# Editing a nanobody against alkaline shock protein 23

The starting design is a 126-residue nanobody that sits against a helical face and an adjoining loop of its target, the bacterial alkaline shock protein 23. All structures and binding effects described here come from computation, not experiment.

Target sequence: MAKENLGNVKIEHEVLAAIAAAAAGKVSGVSRIIPGFVGGLAELFGRSAPQHSVKVTVREECLFFELAVEVLYGKDVPQLAWEVQKAVKEAVEAMTGMRVAKVDVEVRGLKVVPEKA

Starting nanobody: QVQLVESGGGPVEAGGSLRLSCAASGRTASSYDMAWFRQAPGKEREFLSVLFAAIGLASIADSVKGRFTMSRDPAKITVYLQMNGLKPEDTAVYYCAAGKVPGFRRAFLPSAYDDWGQGTQVTVSS

Structure prediction before any mutation:
Amino acid sequence: MAKENLGNVKIEHEVLAAIAAAAAGKVSGVSRIIPGFVGGLAELFGRSAPQHSVKVTVREECLFFELAVEVLYGKDVPQLAWEVQKAVKEAVEAMTGMRVAKVDVEVRGLKVVPEKA
Amino acid sequence: QVQLVESGGGPVEAGGSLRLSCAASGRTASSYDMAWFRQAPGKEREFLSVLFAAIGLASIADSVKGRFTMSRDPAKITVYLQMNGLKPEDTAVYYCAAGKVPGFRRAFLPSAYDDWGQGTQVTVSS
Repeated sequence: MAKENLGNVKIEHEVLAAIAAAAAGKVSGVSRIIPGFVGGLAELFGRSAPQHSVKVTVREECLFFELAVEVLYGKDVPQLAWEVQKAVKEAVEAMTGMRVAKVDVEVRGLKVVPEKA
Repeated sequence: QVQLVESGGGPVEAGGSLRLSCAASGRTASSYDMAWFRQAPGKEREFLSVLFAAIGLASIADSVKGRFTMSRDPAKITVYLQMNGLKPEDTAVYYCAAGKVPGFRRAFLPSAYDDWGQGTQVTVSS
């Protein structure tokens, strides 16, 4: 069963992953979420939906997330990783009322973007 | 502030399918969360599904899971409710609603939504 019950609505793991992906993507300095943690077949077909790049596991009524991010050049990587963890936990708990026990964040890659006015 | 126009209702035989559409218009419509509700005669308005704008995916009420699917055109502010395996107990007026919904606990409350469509009648005969 890949769903979590919230009264009259069961929240699919894909929806939980999408909340996490959206929260992570809003963190300043994150350029994208790295595909491939969960979406192997999607990568083969050239698709990389953000919810397919976040792994969600449920253990003992708690949520566990795993994701990798690419960050902009010049950012403080340990601080950015912590900000991603915090943003994911807060967004998921606020939207669902479910407890997030862990958010594992890997920083994989830097992006250099020319400055624009 | 958001104008909502439902379409696609009508009579259908039991076991049949219908696809409801809700076209939203207005300057901020793409940032609103969208939901489907229904109301059978003499009953309270029933939550069916919600799609949060920020994530673009829908959650479906357990009572219709496996039969109903909510989706959105990612390039437009139109949402759909695909209804399969319809039963006489699905007979109701179906409403589209829009609002800034704080989370799933509030999503099943009609009061979470600021704007409502006029409703479209679905009648399932046995």

Residues are numbered sequentially along each chain, not by an antibody scheme. In the nanobody's CDR2 loop, Phe52 lies against target Met95, Ile55 against target Ala18 and Ile19, and Leu57 against target Glu14, Val15, Ala18 and Gln51. From CDR3, Phe104 covers target Ile11, Val15, Met95 and Thr96, and forms a backbone hydrogen bond with Met95.

The framework also takes part. Phe47 meets target Val9, Asp62 forms a backbone hydrogen bond with target Asn8 and a salt bridge with target Lys10, and Lys65 pairs with target Glu12.

Each trial edits the running best, initially this design, and is compared with it.

## Trial 1: A54S/I55L/F104Y

What happens with hydroxyls added at nanobody positions 54 and 104 and a differently branched side chain at 55? Ala54 grazes target Ala22 and Lys26, Ile55 rests on target Ala18 and Ile19, and Phe104 covers the patch around target Val15 and Met95.

The combination ranks worse and is dropped. It cannot be placed reliably on the target, so there are no new contacts to show which edit is responsible.

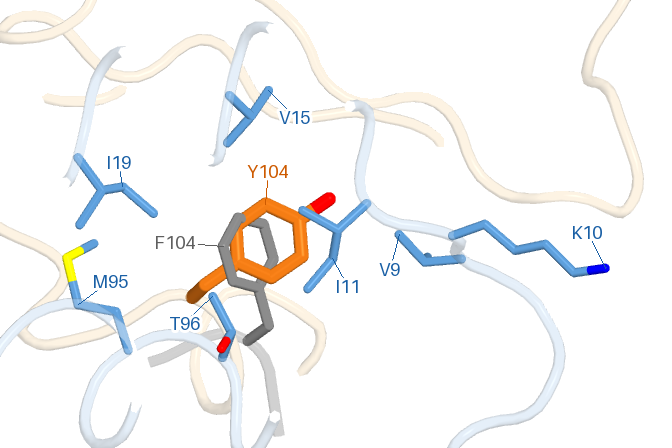
F104Y is shown near target Ile11, Val15 and Met95, with the old side chain gray, the new one orange and target residues blue. Throughout, dashed lines are the polar contacts of just the one model drawn; a bond that most other predictions lack is treated as absent in the text.

## Trial 2: F52M

Can methionine stand in for Phe52, the CDR2 ring that lies against target Met95?

Here the edit is predicted to be harmful, and Phe52 stays. The variant has no dependable pose. A flexible chain may support the interface less well than a rigid ring in these surroundings.

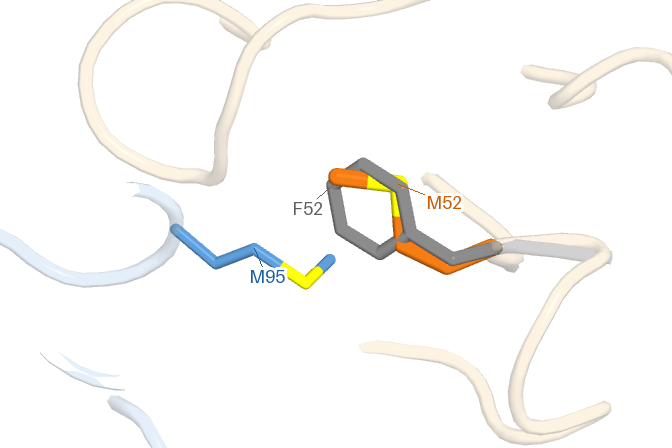
F52M is shown with target Met95.

## Trial 3: A54F/P102L/F104L

How does the nanobody fare with a ring at 54 and leucines at 102 and 104? Ala54 only brushes target Ala22 and Lys26, and CDR3's Pro102 brushes target Ala94 and Met95. Phe104 is well engaged with target Ile11, Val15, Met95 and Thr96.

Predicted binding is reduced, and the set is discarded. No clear arrangement emerges. Leucine may cover Phe104's broad hydrophobic patch poorly, but the three edits cannot be separated.

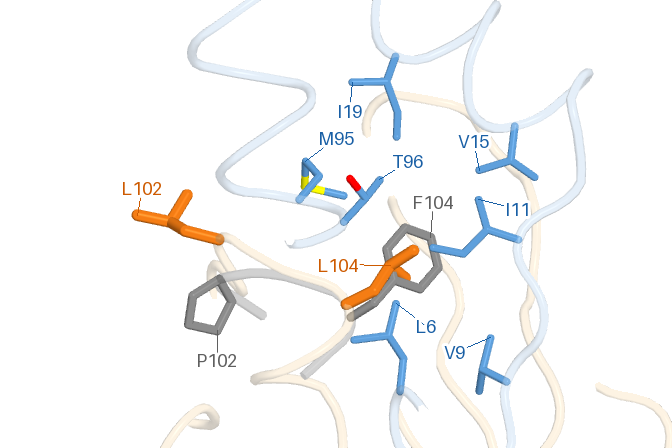
F104L and P102L are shown with target residues including Ile11, Val15 and Met95.

## Trial 4: F52Y/I55V/G103E

What comes of a hydroxyl on Phe52, a shorter side chain for Ile55 and an acid in place of Gly103? Phe52 contacts target Met95, CDR3's Gly103 just reaches the same residue, and Ile55 sits on target Ala18 and Ile19.

This variant is predicted to bind more weakly, so the starting design remains the running best. Its placement is uncertain. Polar groups near Met95 or reduced coverage of Ile19 could each carry a cost.

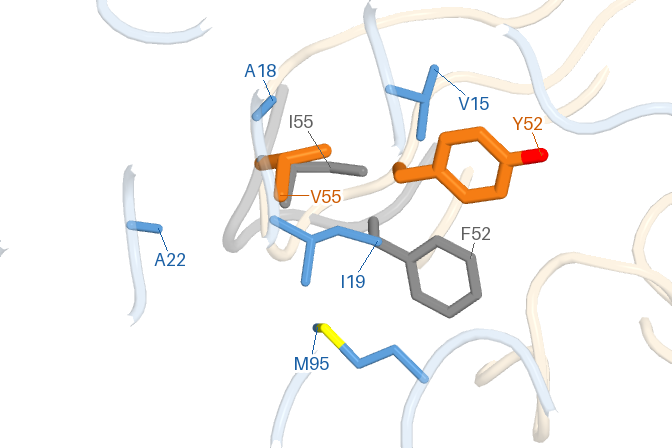
I55V and F52Y are shown with target residues including Ala18, Ile19 and Met95.

## Trial 5: A54F/G56D/F104Y

What if Ala54 becomes phenylalanine, Gly56 aspartate and Phe104 tyrosine? Ala54 skims target Ala22 and Lys26, its CDR2 neighbor Gly56 makes no lasting contact, and Phe104 lies over target Ile11, Val15, Met95 and Thr96.

The design ranks better and becomes the running best. Phe54 spreads across target Ile19, Ala22, Ala23, Lys26 and Ala91, while Asp56 stays off the target. Tyr104 keeps the backbone bond to target Met95 and trades Thr96 for Ile19. Elsewhere, nanobody Phe108 gains target Asn8, and Asp62 loses its bond to Asn8 but pairs with target Lys3.

The small target alanines plausibly leave room for a ring that buries more nonpolar surface. Still, A54F and F104Y each appeared in a set that ranked worse, so the credit belongs to the combination.

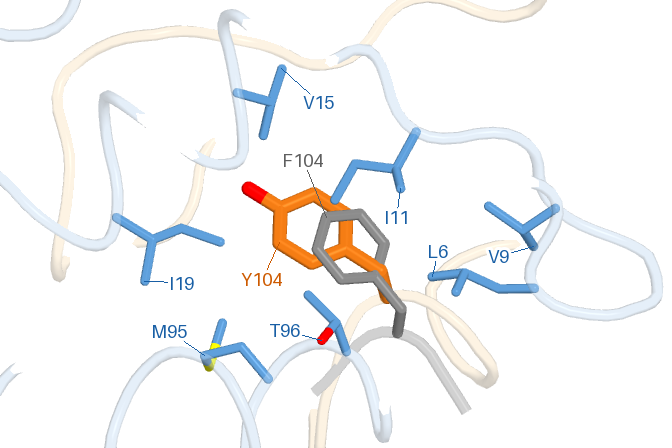
F104Y is shown with target residues including Ile11, Val15, Ile19 and Met95.

## Trial 6: L57M/Y104L/F108L

Can methionine replace Leu57 while leucines replace two CDR3 rings? Leu57 touches target Glu14, Val15 and Ala18, Tyr104 touches target Ile11, Val15, Ile19 and Met95, and Phe108 touches target Asn8 and Val9.

Predicted binding is greatly reduced, and none of the edits is kept. The complex has no trustworthy pose. Both sets containing Leu104 have fared poorly, which suggests, without proving, that this site prefers a ring.

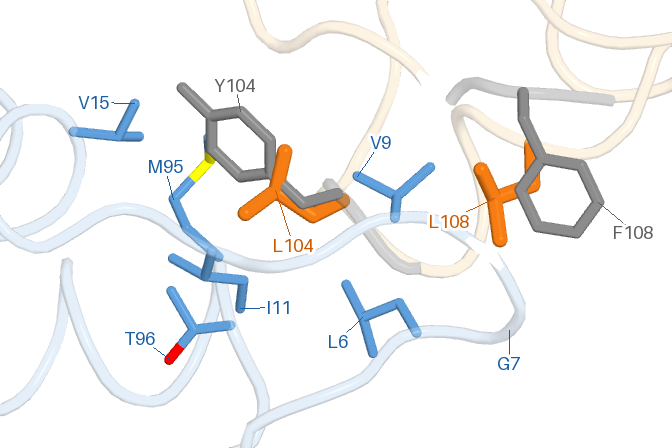
Y104L and F108L are shown with target residues including Val9, Ile11, Val15 and Met95.

## Trial 7: G103S/F108G

What follows when CDR3 gives up a glycine at 103 and acquires one at 108? Gly103 lightly touches target Met95, and Phe108 leans on target Asn8 and Val9.

The pair is predicted to be helpful and is carried forward. Ser103 grazes target Met95 and Thr96, and Gly108 forms a backbone hydrogen bond with target Gly7. Nanobody Arg105 gains target Ile11 and Met98, and Ile55 gains target Val15. Meanwhile, Phe52 leaves target Met95, Leu57 leaves target Ala18, and Asp62 loses target Lys3.

Removing the ring may let CDR3 lie close enough to the target loop for their backbones to pair.

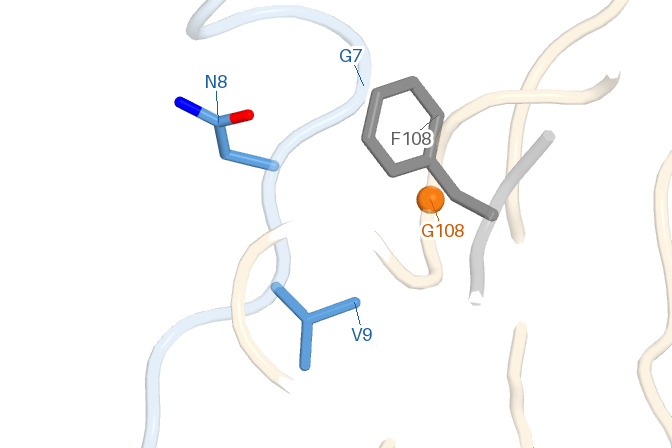
F108G is shown with target Gly7, Asn8 and Val9.

## Trial 8: G108F

What does restoring phenylalanine at 108 do while Ser103 stays? The glycine being replaced bonds through its backbone to target Gly7.

The reversal ranks far worse, so Gly108 is retained. With no reliable pose for the variant, the reason must be inferred. Phe108 was accommodated alongside Gly103, but with Ser103 the loop seems to need glycine's small size or backbone freedom.

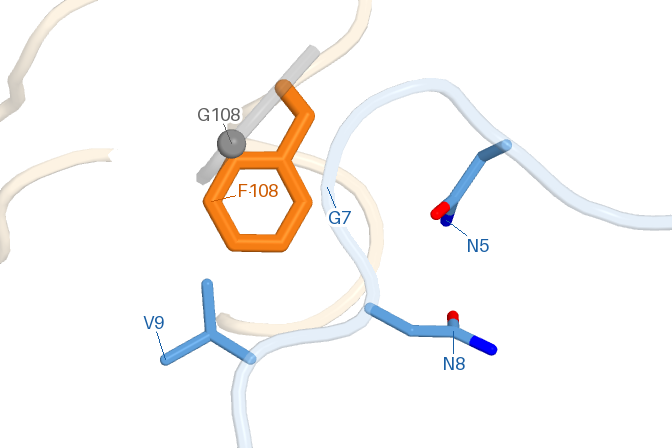
G108F is shown with target Asn5, Gly7, Asn8 and Val9.

## Trial 9: V101K

Does lysine make a difference in place of Val101, a CDR3 residue with no regular target contact?

It is predicted to be very harmful and is not adopted. Lys101 also stays off the target. Nanobody Tyr104 gains contact with target Val9 and Ile11, but Ile55 loses target Val15, and Leu57 loses target Glu14 and Val15. The effect appears indirect, perhaps a shift that loosens CDR2 from the helix in this design.

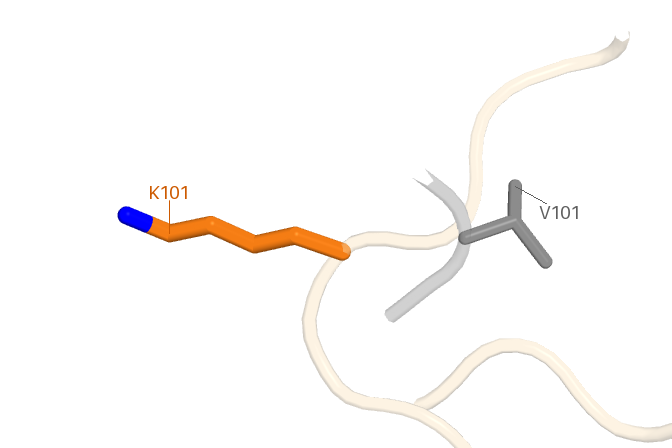
V101K is shown, with no target residue near enough to draw.

## Trial 10: A112G

What is the effect of removing the methyl group of Ala112, another CDR3 residue that does not consistently touch the target?

The variant is predicted to bind much more weakly and is set aside, its position on the target unresolved. Contacts do not explain this, though glycine could loosen the loop's own fold.

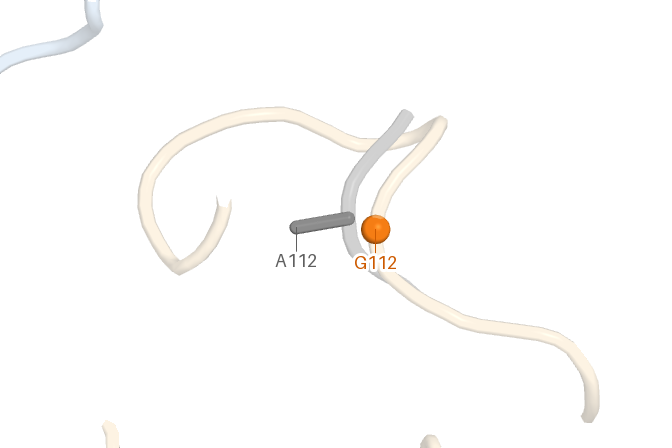
A112G is shown, with no target residue within drawing range.

## Trial 11: L57Y/S59P

How does CDR2 respond to tyrosine at 57 and proline at 59? Leu57 rests against target Glu14 and Val15, while Ser59 has only glancing contact with target Val9 and Lys10.

The pair ranks much worse, leaving the running best unchanged. No convincing pose is found. Tyrosine may be too bulky, or proline may distort the nanobody's backbone, and this trial cannot tell the two apart.

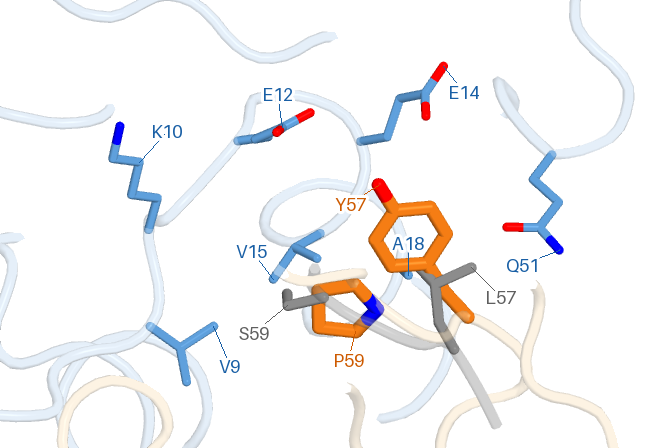
L57Y and S59P are shown with target residues including Val9, Lys10, Glu14 and Val15.

## Trial 12: F54L

Is leucine a substitute for Phe54, whose ring now spans target Ile19, Ala22, Lys26 and Met95?

Predicted binding falls sharply, and Phe54 stays. Of those partners, Leu54 keeps only Met95. This single edit suggests that hydrophobicity is not enough, and that the ring's breadth is needed to reach across the target's helices.

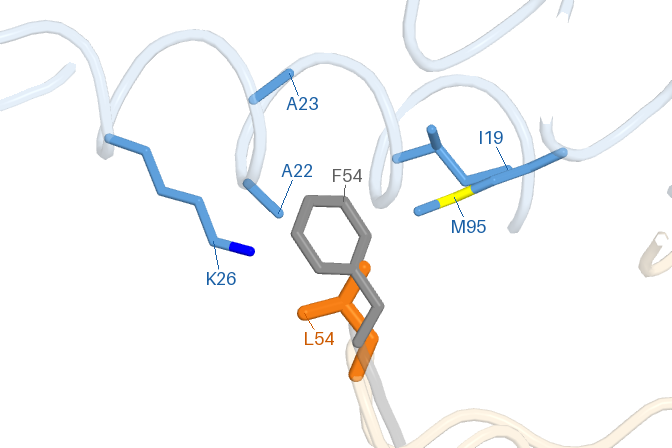
F54L is shown with target Ile19, Ala22, Ala23, Lys26 and Met95.

## Trial 13: F52M/V101K/S111E

What happens when methionine at 52 and lysine at 101 come together with glutamate at CDR3 position 111? In the running best, none of Phe52, Val101 and Ser111 holds a persistent target contact.

Predicted binding is improved, and all three edits go forward. Met52 reaches target Met95, while Lys101 and Glu111 stay off the target. Nanobody Phe54 gains target Ala91, Leu57 regains target Ala18, and Tyr104 adds a backbone bond to target Val9. In exchange, Ile55 loses target Val15, Tyr104 loses target Ile19, and Arg105 loses target Ile11.

F52M and V101K each ranked worse alone in earlier designs, so context matters. Methionine now replaces a ring that had already left the target, and Glu111 might balance the charge of Lys101. Neither explanation is tested separately.

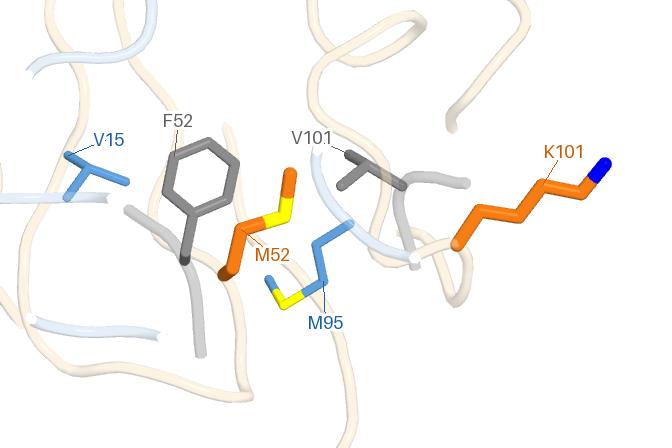
F52M and V101K are shown with target Val15 and Met95.

## Trial 14: L57E

Can glutamate take over from Leu57, which contacts target Glu14, Val15, Ala18 and Gln51?

The edit is predicted to be strongly harmful and is rejected. The variant has no settled pose, but the chemistry suggests a cause: it would put a negative charge beside target Glu14 and against nonpolar Val15 and Ala18.

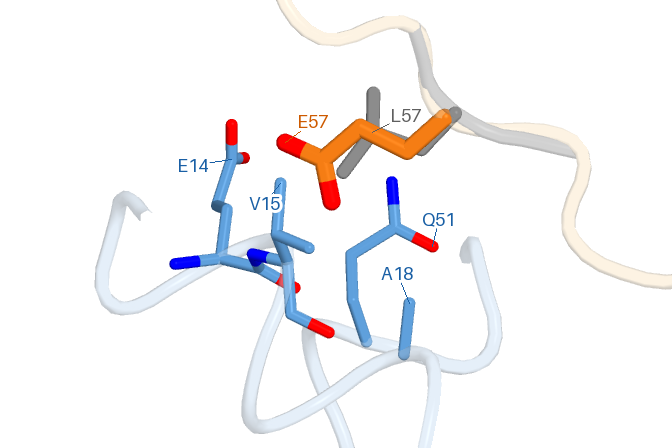
L57E, laid onto the earlier design's pose, is shown with target Glu14, Val15, Ala18 and Gln51.

## Trial 15: I55H/R106Q/L109Y

What do histidine at 55, glutamine at 106 and tyrosine at 109 bring? Ile55 covers target Ala18 and Ile19. In CDR3, Arg106 skims target Gly7, and Leu109 nestles against target Leu6 and Gly7.

This set ranks far worse and is left behind. Its binding mode is unclear. Two aliphatic contacts give way to more polar rings, which may fit poorly, although the lost arginine could also matter.

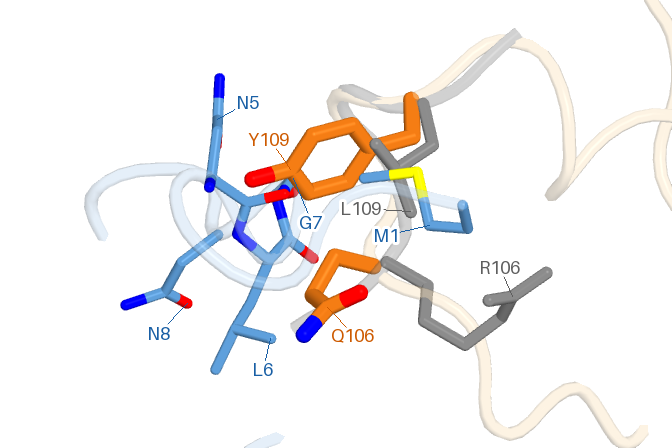
R106Q and L109Y, laid onto the earlier design's pose, are shown with target residues including Leu6, Gly7 and Asn8.

## Trial 16: S59T/Y104R/G108F

How does the design fare with threonine at 59, arginine at 104 and phenylalanine at 108? Ser59 brushes target Val9, Lys10 and Val15. Tyr104 lies against target Val9, Ile11, Val15 and Met95, with backbone bonds to Val9 and Met95, and Gly108 bonds to target Gly7.

Much weaker binding is predicted, so the running best stands. The variant cannot be positioned with confidence. Arginine would bring charge into a hydrophobic patch, but G108F already ranked far worse alone and could account for the result.

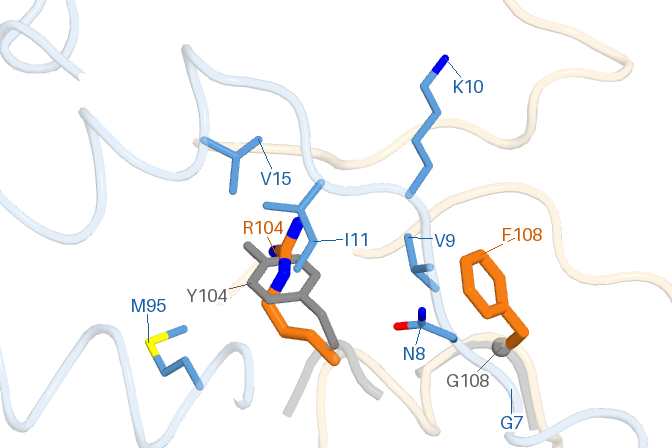
Y104R and G108F, laid onto the earlier design's pose, are shown with target residues including Gly7, Val9, Ile11 and Met95.

## Trial 17: P102L

What does leucine do on its own in place of Pro102, which now presses against target Met95?

The variant is predicted to bind more tightly and becomes the running best. Leu102 makes no sustained target contact, and nanobody Ala107 loses target Val9, but Ser103 gains a hydrogen bond to the backbone of target Met95. Releasing proline's constraint may let its neighbor turn toward the target. The same edit was part of a set that ranked worse in trial 3, with different surroundings.

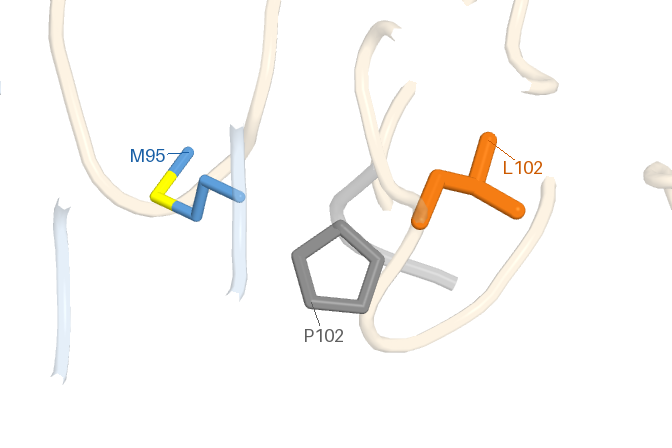
P102L is shown with target Met95.

## The resulting design

The best design overall comes from trial 17 and carries F52M/A54F/G56D/V101K/P102L/G103S/F104Y/F108G/S111E. It ranks far better than the start, and its interface is predicted with confidence.

Final nanobody: QVQLVESGGGPVEAGGSLRLSCAASGRTASSYDMAWFRQAPGKEREFLSVLMAFIDLASIADSVKGRFTMSRDPAKITVYLQMNGLKPEDTAVYYCAAGKKLSYRRAGLPEAYDDWGQGTQVTVSS

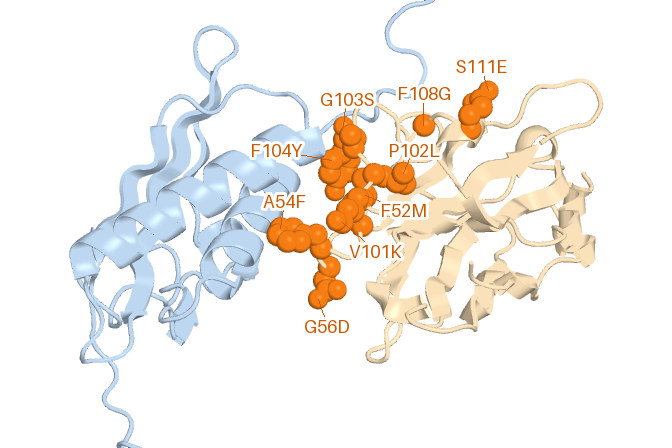
The whole final complex is shown with the target pale blue, the nanobody pale orange and side chains that differ from the start as orange spheres.

## What this target wants from a binder

The predictions favor broad hydrophobic coverage of the target's helices. On the nanobody, that means phenylalanine at 54 over target Ile19, Ala22, Ala23, Lys26, Ala91 and Met95, and an aromatic ring at 104 over target Val9, Ile11, Val15 and Met95. Aliphatic Ile55 and Leu57 cover the stretch from target Glu14 to Ile19, and Met52 adds contact with target Met95.

They also favor a CDR3 that pairs with the target's backbone. Tyr104 bonds to target Val9 and Met95, Arg105 to target Asn8, and Ala107 and Gly108 to target Gly7, while Ser103 bonds to the backbone of target Met95. Leu109 sits against target Leu6 and Gly7. From the framework, Phe47 meets target Val9, and Lys65 supplies a positive charge for target Glu12.

Single edits argue against leucine at nanobody position 54, an acid at 57, phenylalanine at 108 alongside Ser103, and glycine at 112. The case against leucine or arginine at 104 is less certain, since both came with other edits. Positions 52, 101 and 102 depend on context, so an edit that ranks worse in one design may still belong in a better one.